# Shaping a nanobody against a DUF35 protein

A glutamate sits on a strand of our target, a DUF35 domain-containing protein from Alphaproteobacteria, offering hydrogen bonds beside a pair of greasy valines. What should a nanobody bring to such a surface?

Target sequence: MNHHMRLKYTLPEGDLMHYFAALHRGDALASECSSCGDVAYPARVLCRICGSESVGWVNLSGKATVVQRVDGRNSSYALVRFTGADTLSTVALINPSSQVSTGQLSMPPADRPGLWLTLDKILKEDAHV

Starting nanobody: EVQLVESGGGLVQPGGSLRLSCAASGFTYSIKHLSWVRQAPGKGLEWIGRIYLYGDTEYNPSLQSLVTISRDNSKNTLYLQMNSLRAEDTATYYCARDRLSDPLSADYWGQGTTVTVSS

Every structure and every effect on binding here comes from a prediction model, with nothing measured at the bench. Residues are numbered sequentially along each chain, without an antibody numbering scheme.

At the start, the binder's CDR3 loop meets that glutamate, target Glu32. CDR1 reaches target Asp38 and Asp86, while CDR2 covers target Arg81, Thr83 and Gly84. Each design makes its swaps in the best design so far and is judged against it.

## Histidine 33 to arginine, tyrosine 54 to phenylalanine, arginine 99 to asparagine

His33 grazes target Glu32, Gly37 and Val39, Tyr54 rests on target Arg81, and Arg99 contacts target Glu32 and Ser34. Would these swaps disrupt binding?

Yes, predicted binding is severely disrupted. No reliable pose emerges, and we cannot divide the blame among three swaps.

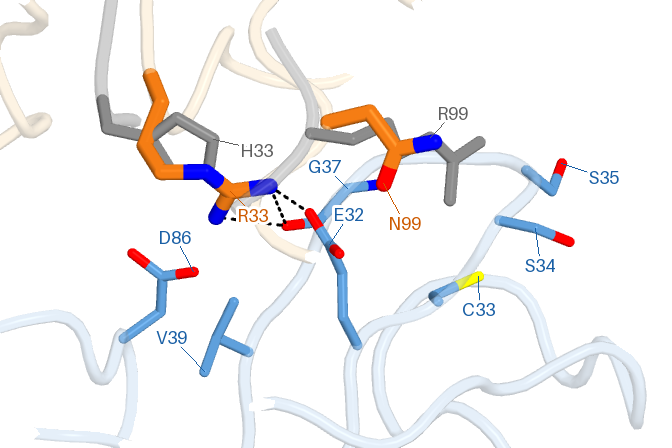
Histidine 33 to arginine and arginine 99 to asparagine near target Glu32 and Ser34, with old side chains gray, new ones orange and target residues blue. In every panel, a dashed line is a polar contact in that particular model; a bond that most other predictions lack is treated as absent in the text.

## Tyrosine 52 to leucine, tyrosine 54 to valine, serine 101 to arginine

The tyrosines cover target Arg81, Thr83 and Gly84, while Ser101 hydrogen-bonds to target Glu32. Is binding up, down or flat?

Far down, the model says, and it cannot place the binder. Losing two aromatic rings may matter, as may crowding at 101.

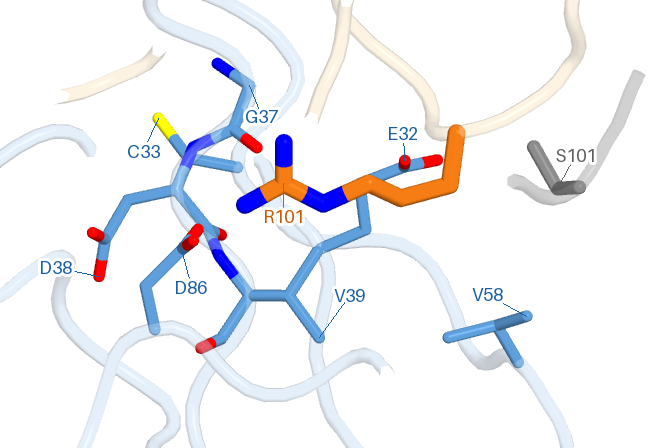
Serine 101 to arginine, overlaid on the earlier pose, near target Glu32 and Val58.

## Tyrosine 54 to phenylalanine, aspartate 98 to threonine, arginine 99 to glutamine

Tyr54 leans on target Arg81, Asp98 brushes target Glu32, and Arg99 hydrogen-bonds to target Ser34's backbone. Do these swaps leave binding unchanged?

No, computed binding drops steeply, leaving the pose uncertain. Swaps that look mild still remove a hydroxyl and two charges.

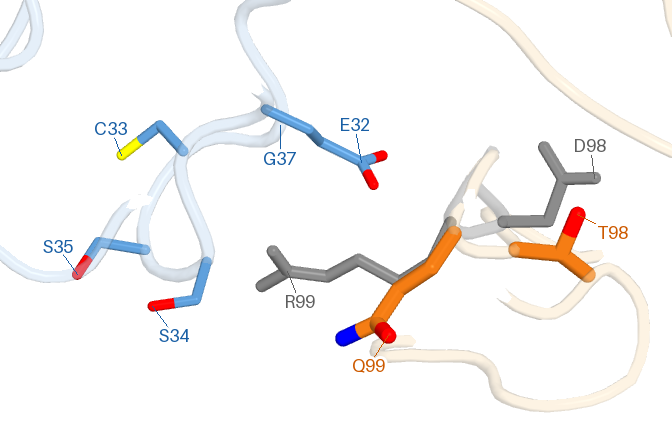
Arginine 99 to glutamine and aspartate 98 to threonine near target Glu32 and Ser34.

## Histidine 33 to tyrosine, arginine 97 to histidine, leucine 100 to arginine

His33 makes only glancing contact, Arg97 hydrogen-bonds to target Cys36's backbone, and Leu100 nestles against target Val39 and Val58. Is this variant likely to gain or lose affinity?

It is predicted to lose heavily, with no dependable pose. Putting a charge against two valines is one plausible cause.

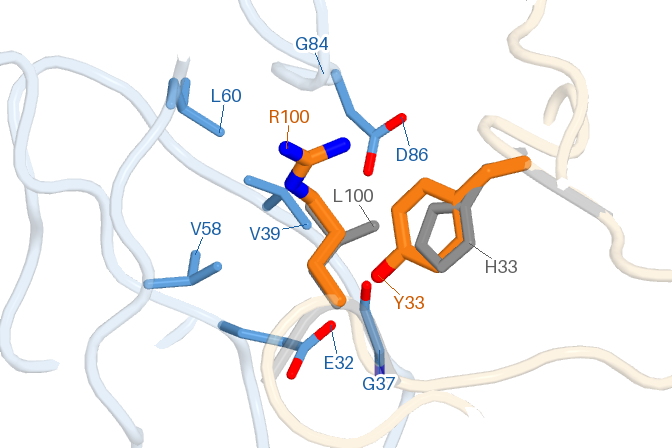
Leucine 100 to arginine and histidine 33 to tyrosine, overlaid on the earlier pose, near target Glu32, Val39 and Val58.

## Lysine 32 to alanine, tyrosine 52 to threonine, aspartate 107 to glycine

Lys32 forms a salt bridge with target Asp38, Tyr52 lies on target Thr83 and Gly84, and Asp107 skims target Cys36. With these smaller residues, would binding get stronger?

No, it is expected to weaken greatly. The binder finds no convincing position, perhaps because it gives up charge pairing and packing together.

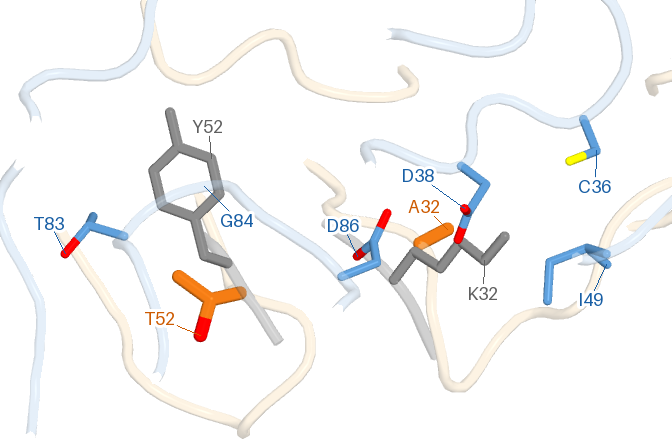
Lysine 32 to alanine and tyrosine 52 to threonine near target Asp38, Thr83 and Gly84.

## Tyrosine 54 to leucine, aspartate 56 to asparagine, arginine 99 to tyrosine

Tyr54 meets target Arg81, Asp56 just reaches target Thr83, and Arg99 lies against target Glu32. Would replacing them disrupt binding?

Yes, modelled binding suffers badly. Without a trustworthy pose, we have no new contacts to explain why.

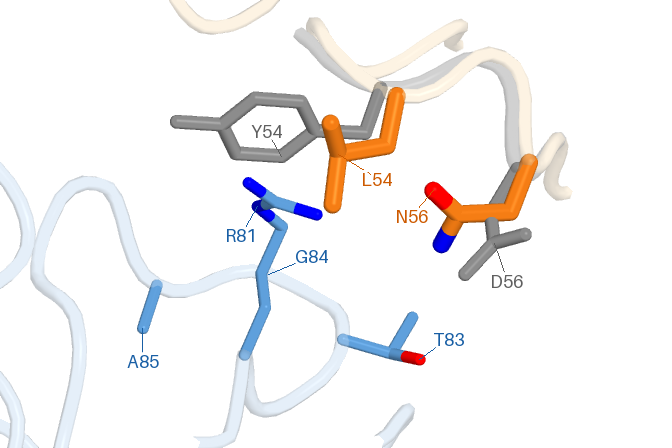
Tyrosine 54 to leucine and aspartate 56 to asparagine, overlaid on the earlier pose, near target Arg81 and Thr83.

## Lysine 32 to histidine, aspartate 98 to arginine, arginine 99 to threonine

Lys32 pairs with target Asp38, while Arg99 and, faintly, Asp98 touch target Glu32. Up, down or flat?

Sharply down in the prediction, with the pose unresolved. Histidine is mostly neutral and probably cannot keep the salt bridge, though either CDR3 swap could also hurt.

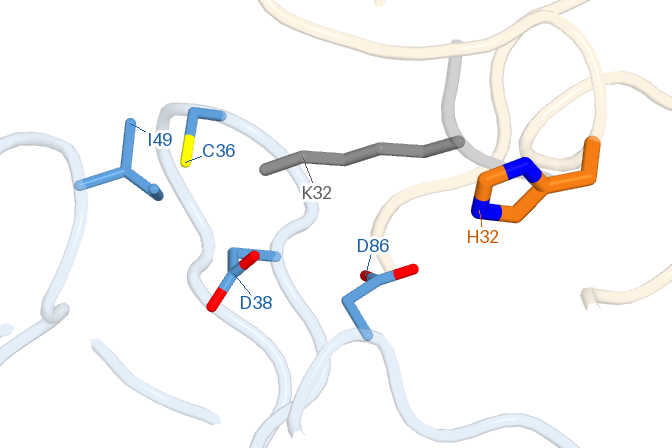
Lysine 32 to histidine, overlaid on the earlier pose, near target Asp38 and Asp86.

## Leucine 100 to isoleucine

Leu100 presses against target Glu32, Val39 and Val58, and makes a backbone hydrogen bond to that glutamate. Does its isomer leave binding unchanged?

Yes, predicted binding is about the same. Ile100 keeps the hydrogen bond and touches target Val39, Leu60 and Gly84, suggesting that either hydrophobic shape fits. We stay with the starting design.

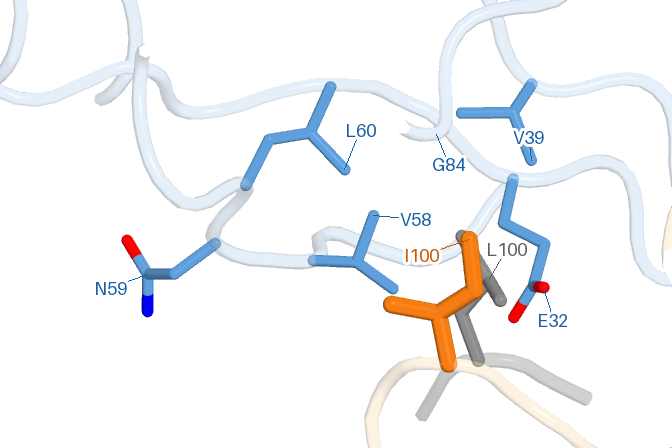
Leucine 100 to isoleucine among target Val39, Val58, Leu60 and Gly84.

## Serine 101 to lysine

Ser101 hydrogen-bonds to target Glu32 through both backbone and side chain. With a positive charge here, is affinity likely to rise or fall?

It is predicted to fall, and the pose becomes doubtful. An opposite charge is apparently not enough, perhaps because this spot prefers a short side chain.

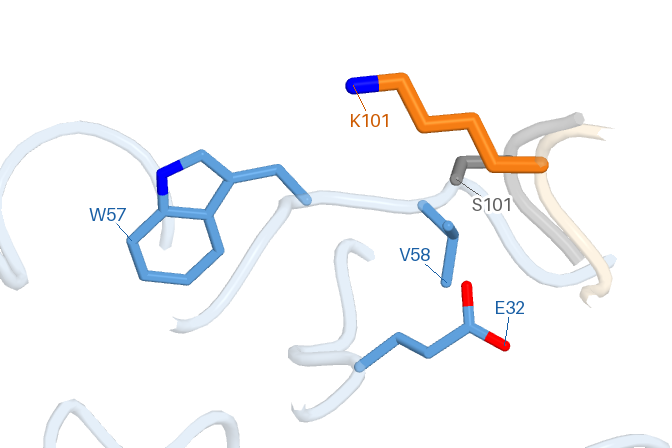
Serine 101 to lysine near target Glu32, Trp57 and Val58.

## Histidine 33 to arginine

His33 hardly reaches target Glu32, Gly37 and Val39. If the binder carried this swap alone, would binding get stronger?

Yes, the model makes it stronger, and this becomes the best design so far. Arg33 forms salt bridges with target Glu32 and Asp86 and hydrogen-bonds to target Gly37's backbone. Its length and charge seem suited to reaching both acids. The earlier loss with this swap therefore probably involves its companions at 54 and 99.

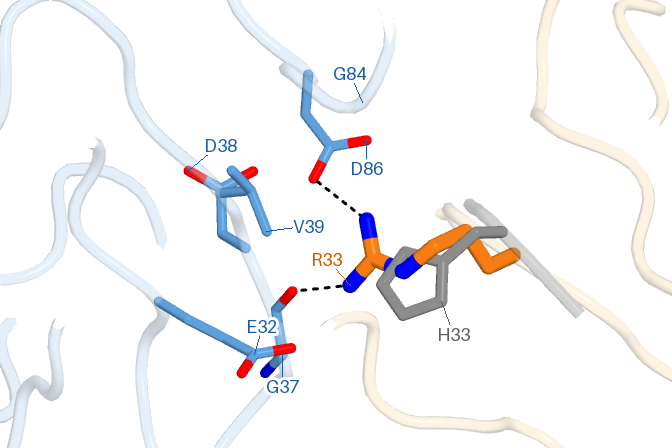
Histidine 33 to arginine near target Glu32, Gly37 and Asp86.

## Tyrosine 29 to tryptophan, lysine 32 to histidine, arginine 99 to asparagine

Tyr29 now rests on target Cys36, Ile49 and Cys50, Lys32 pairs with target Asp38, and Arg99 hydrogen-bonds to the target backbone at Cys33 and Ser34. Would these swaps disrupt binding?

Yes, the computed loss is large, and no clear pose remains. Removing two positive charges near an acidic surface may contribute, as may the bulkier ring.

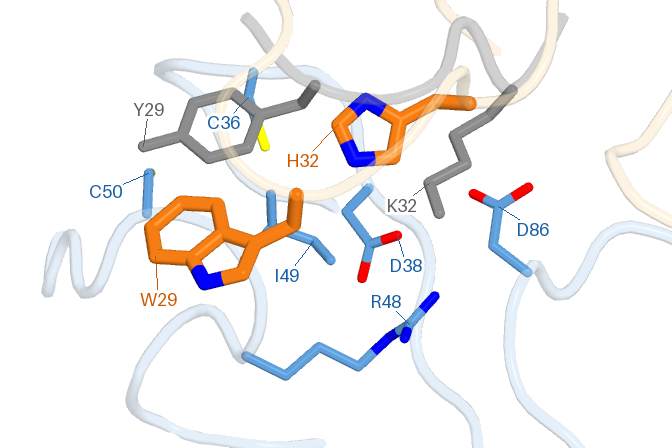
Lysine 32 to histidine and tyrosine 29 to tryptophan near target Asp38 and Ile49.

## Lysine 32 to arginine, serine 101 to aspartate, aspartate 102 to serine

Lys32 touches target Asp38 and Asp86, Ser101 contacts target Glu32 and Val58, and Asp102 has no lasting partner. Does binding go up, go down or stay flat?

Up, by prediction, so all three swaps carry forward. Arg32 keeps the salt bridge to target Asp38 and adds packing against target Gly37 and Ile49, though it too sits near positive target Arg48. Asp101 loses the hydrogen bond and puts a like charge beside target Glu32. The other swaps may outweigh that cost, but none is tested alone.

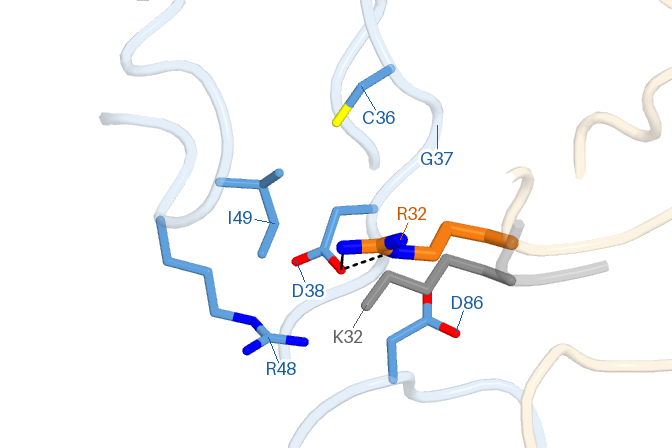
Lysine 32 to arginine near target Asp38, Arg48, Ile49 and Asp86.

## Arginine 99 to glutamine

By now Arg99 only brushes target Glu32, Cys33 and Ser34. Does glutamine leave binding unchanged?

No, predicted binding plunges, and the binder cannot be placed reliably. Such faint contacts do not explain this. The arginine might support the shape of CDR3 or supply longer-range attraction.

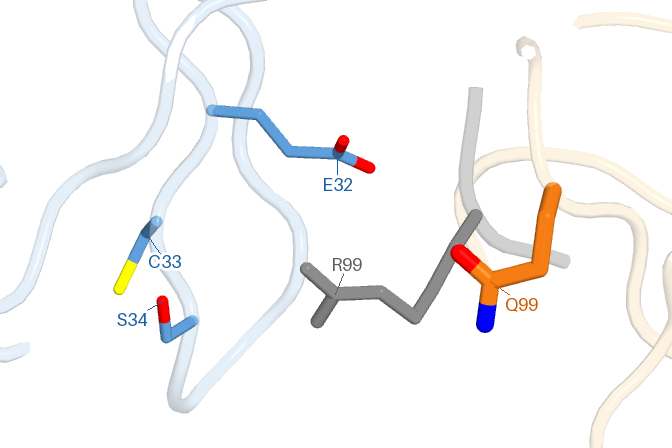
Arginine 99 to glutamine near target Glu32, Cys33 and Ser34.

## Tyrosine 54 to tryptophan, arginine 97 to tryptophan, arginine 99 to threonine

Tyr54 touches target Arg81 and hydrogen-bonds to target Gly84's backbone, Arg97 bonds to target Ser35's backbone, and Arg99 makes little contact. Should we expect a gain or a loss of affinity?

A large loss is predicted. Trp54 lies against target Arg81, Ala85 and Asp86, Trp97 meets target Cys36, and Thr99 grazes target Glu32. Both hydrogen bonds vanish, although losing Arg99 might be damaging enough by itself.

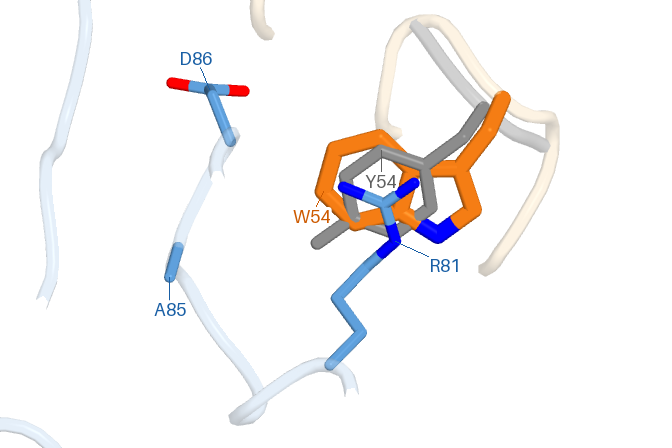
Tyrosine 54 to tryptophan near target Arg81, Ala85 and Asp86, with the old binder overlaid on the new pose.

## Leucine 100 to isoleucine, aspartate 101 to serine, aspartate 107 to leucine

Leu100 sits on target Val39, Val58 and Gly84, Asp101 lies close to target Glu32, and Asp107 scarcely meets target Ser34. Would these swaps strengthen binding?

Yes, modelled binding strengthens, and we keep all three. Ile100 preserves leucine's contacts, Ser101 restores hydrogen bonds to target Glu32, and Leu107 settles against target Cys36. Elsewhere, binder Asp56 gains a salt bridge with target Arg81, and binder Tyr52 and Arg97 gain bonds to the target backbone, while binder Tyr29 and Arg32 lose some packing. Relieved repulsion and new hydrophobic contact may both help.

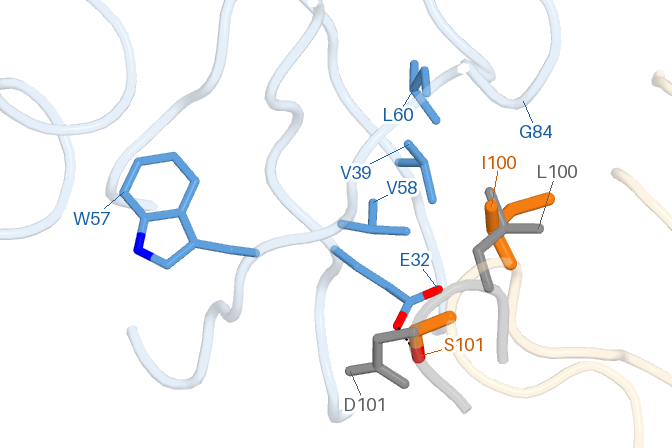
Leucine 100 to isoleucine and aspartate 101 to serine near target Glu32, Val39 and Val58.

## Leucine 34 to methionine

Leu34, in CDR1, has no consistent contact with the target. Would methionine disrupt binding?

No, it enhances predicted binding, and the swap stays. Met34 has no regular target partner either, so its own contacts explain nothing. Binder Ile31 replaces Tyr29 against target Ile49, binder Arg32 reaches target Cys36, and binder Tyr52 reaches target Ala85, suggesting an indirect adjustment of the loops.

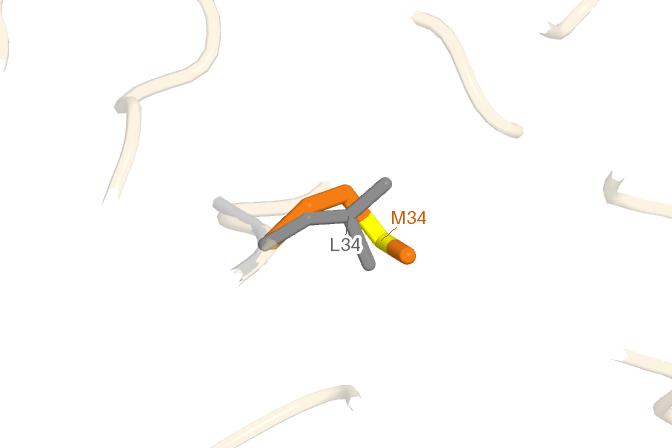
Leucine 34 to methionine, with no target residue close enough to draw.

## What does this target want?

The design carrying Met34 is the overall best, with a confidently modelled interface and predicted binding far better than at the start. It differs from the starting nanobody at Arg32, Arg33, Met34, Ile100, Ser102 and Leu107.

Final nanobody: EVQLVESGGGLVQPGGSLRLSCAASGFTYSIRRMSWVRQAPGKGLEWIGRIYLYGDTEYNPSLQSLVTISRDNSKNTLYLQMNSLRAEDTATYYCARDRISSPLSALYWGQGTTVTVSS

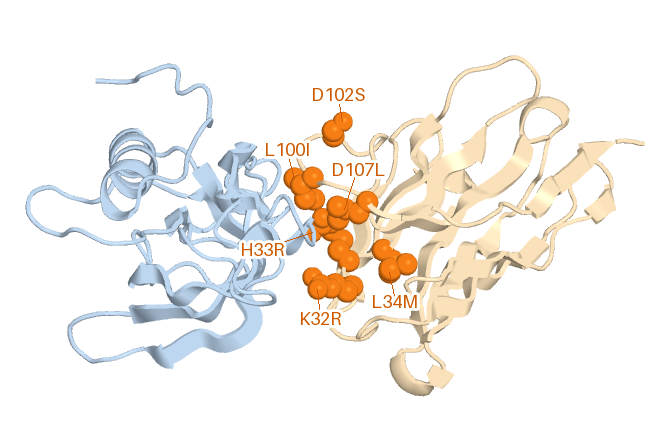
The whole final complex, target pale blue and binder pale orange, with side chains that differ from the start as orange spheres.

In CDR1, the predictions favor long, positive side chains at 32 and 33, most clearly Arg33, which ends up holding target Asp86 and Gly37. Methionine at 34 appears to help indirectly.

In CDR2, they favor keeping Tyr52 over target Gly84 and Ala85, and Tyr54 and Asp56 against target Arg81, although these positions change only alongside others.

In CDR3, they favor leucine or isoleucine at 100 against target Val39, and a short hydrogen-bonding residue at 101 for target Glu32. Binder Arg97 and Leu107 engage target Cys36.

The predictions argue against long, positive residues at 101 and, less directly, against a charge at 100 or a neutral residue at 32. Above all, they favor leaving binder Arg99 alone: every design that replaces it fares far worse, however little it seems to touch.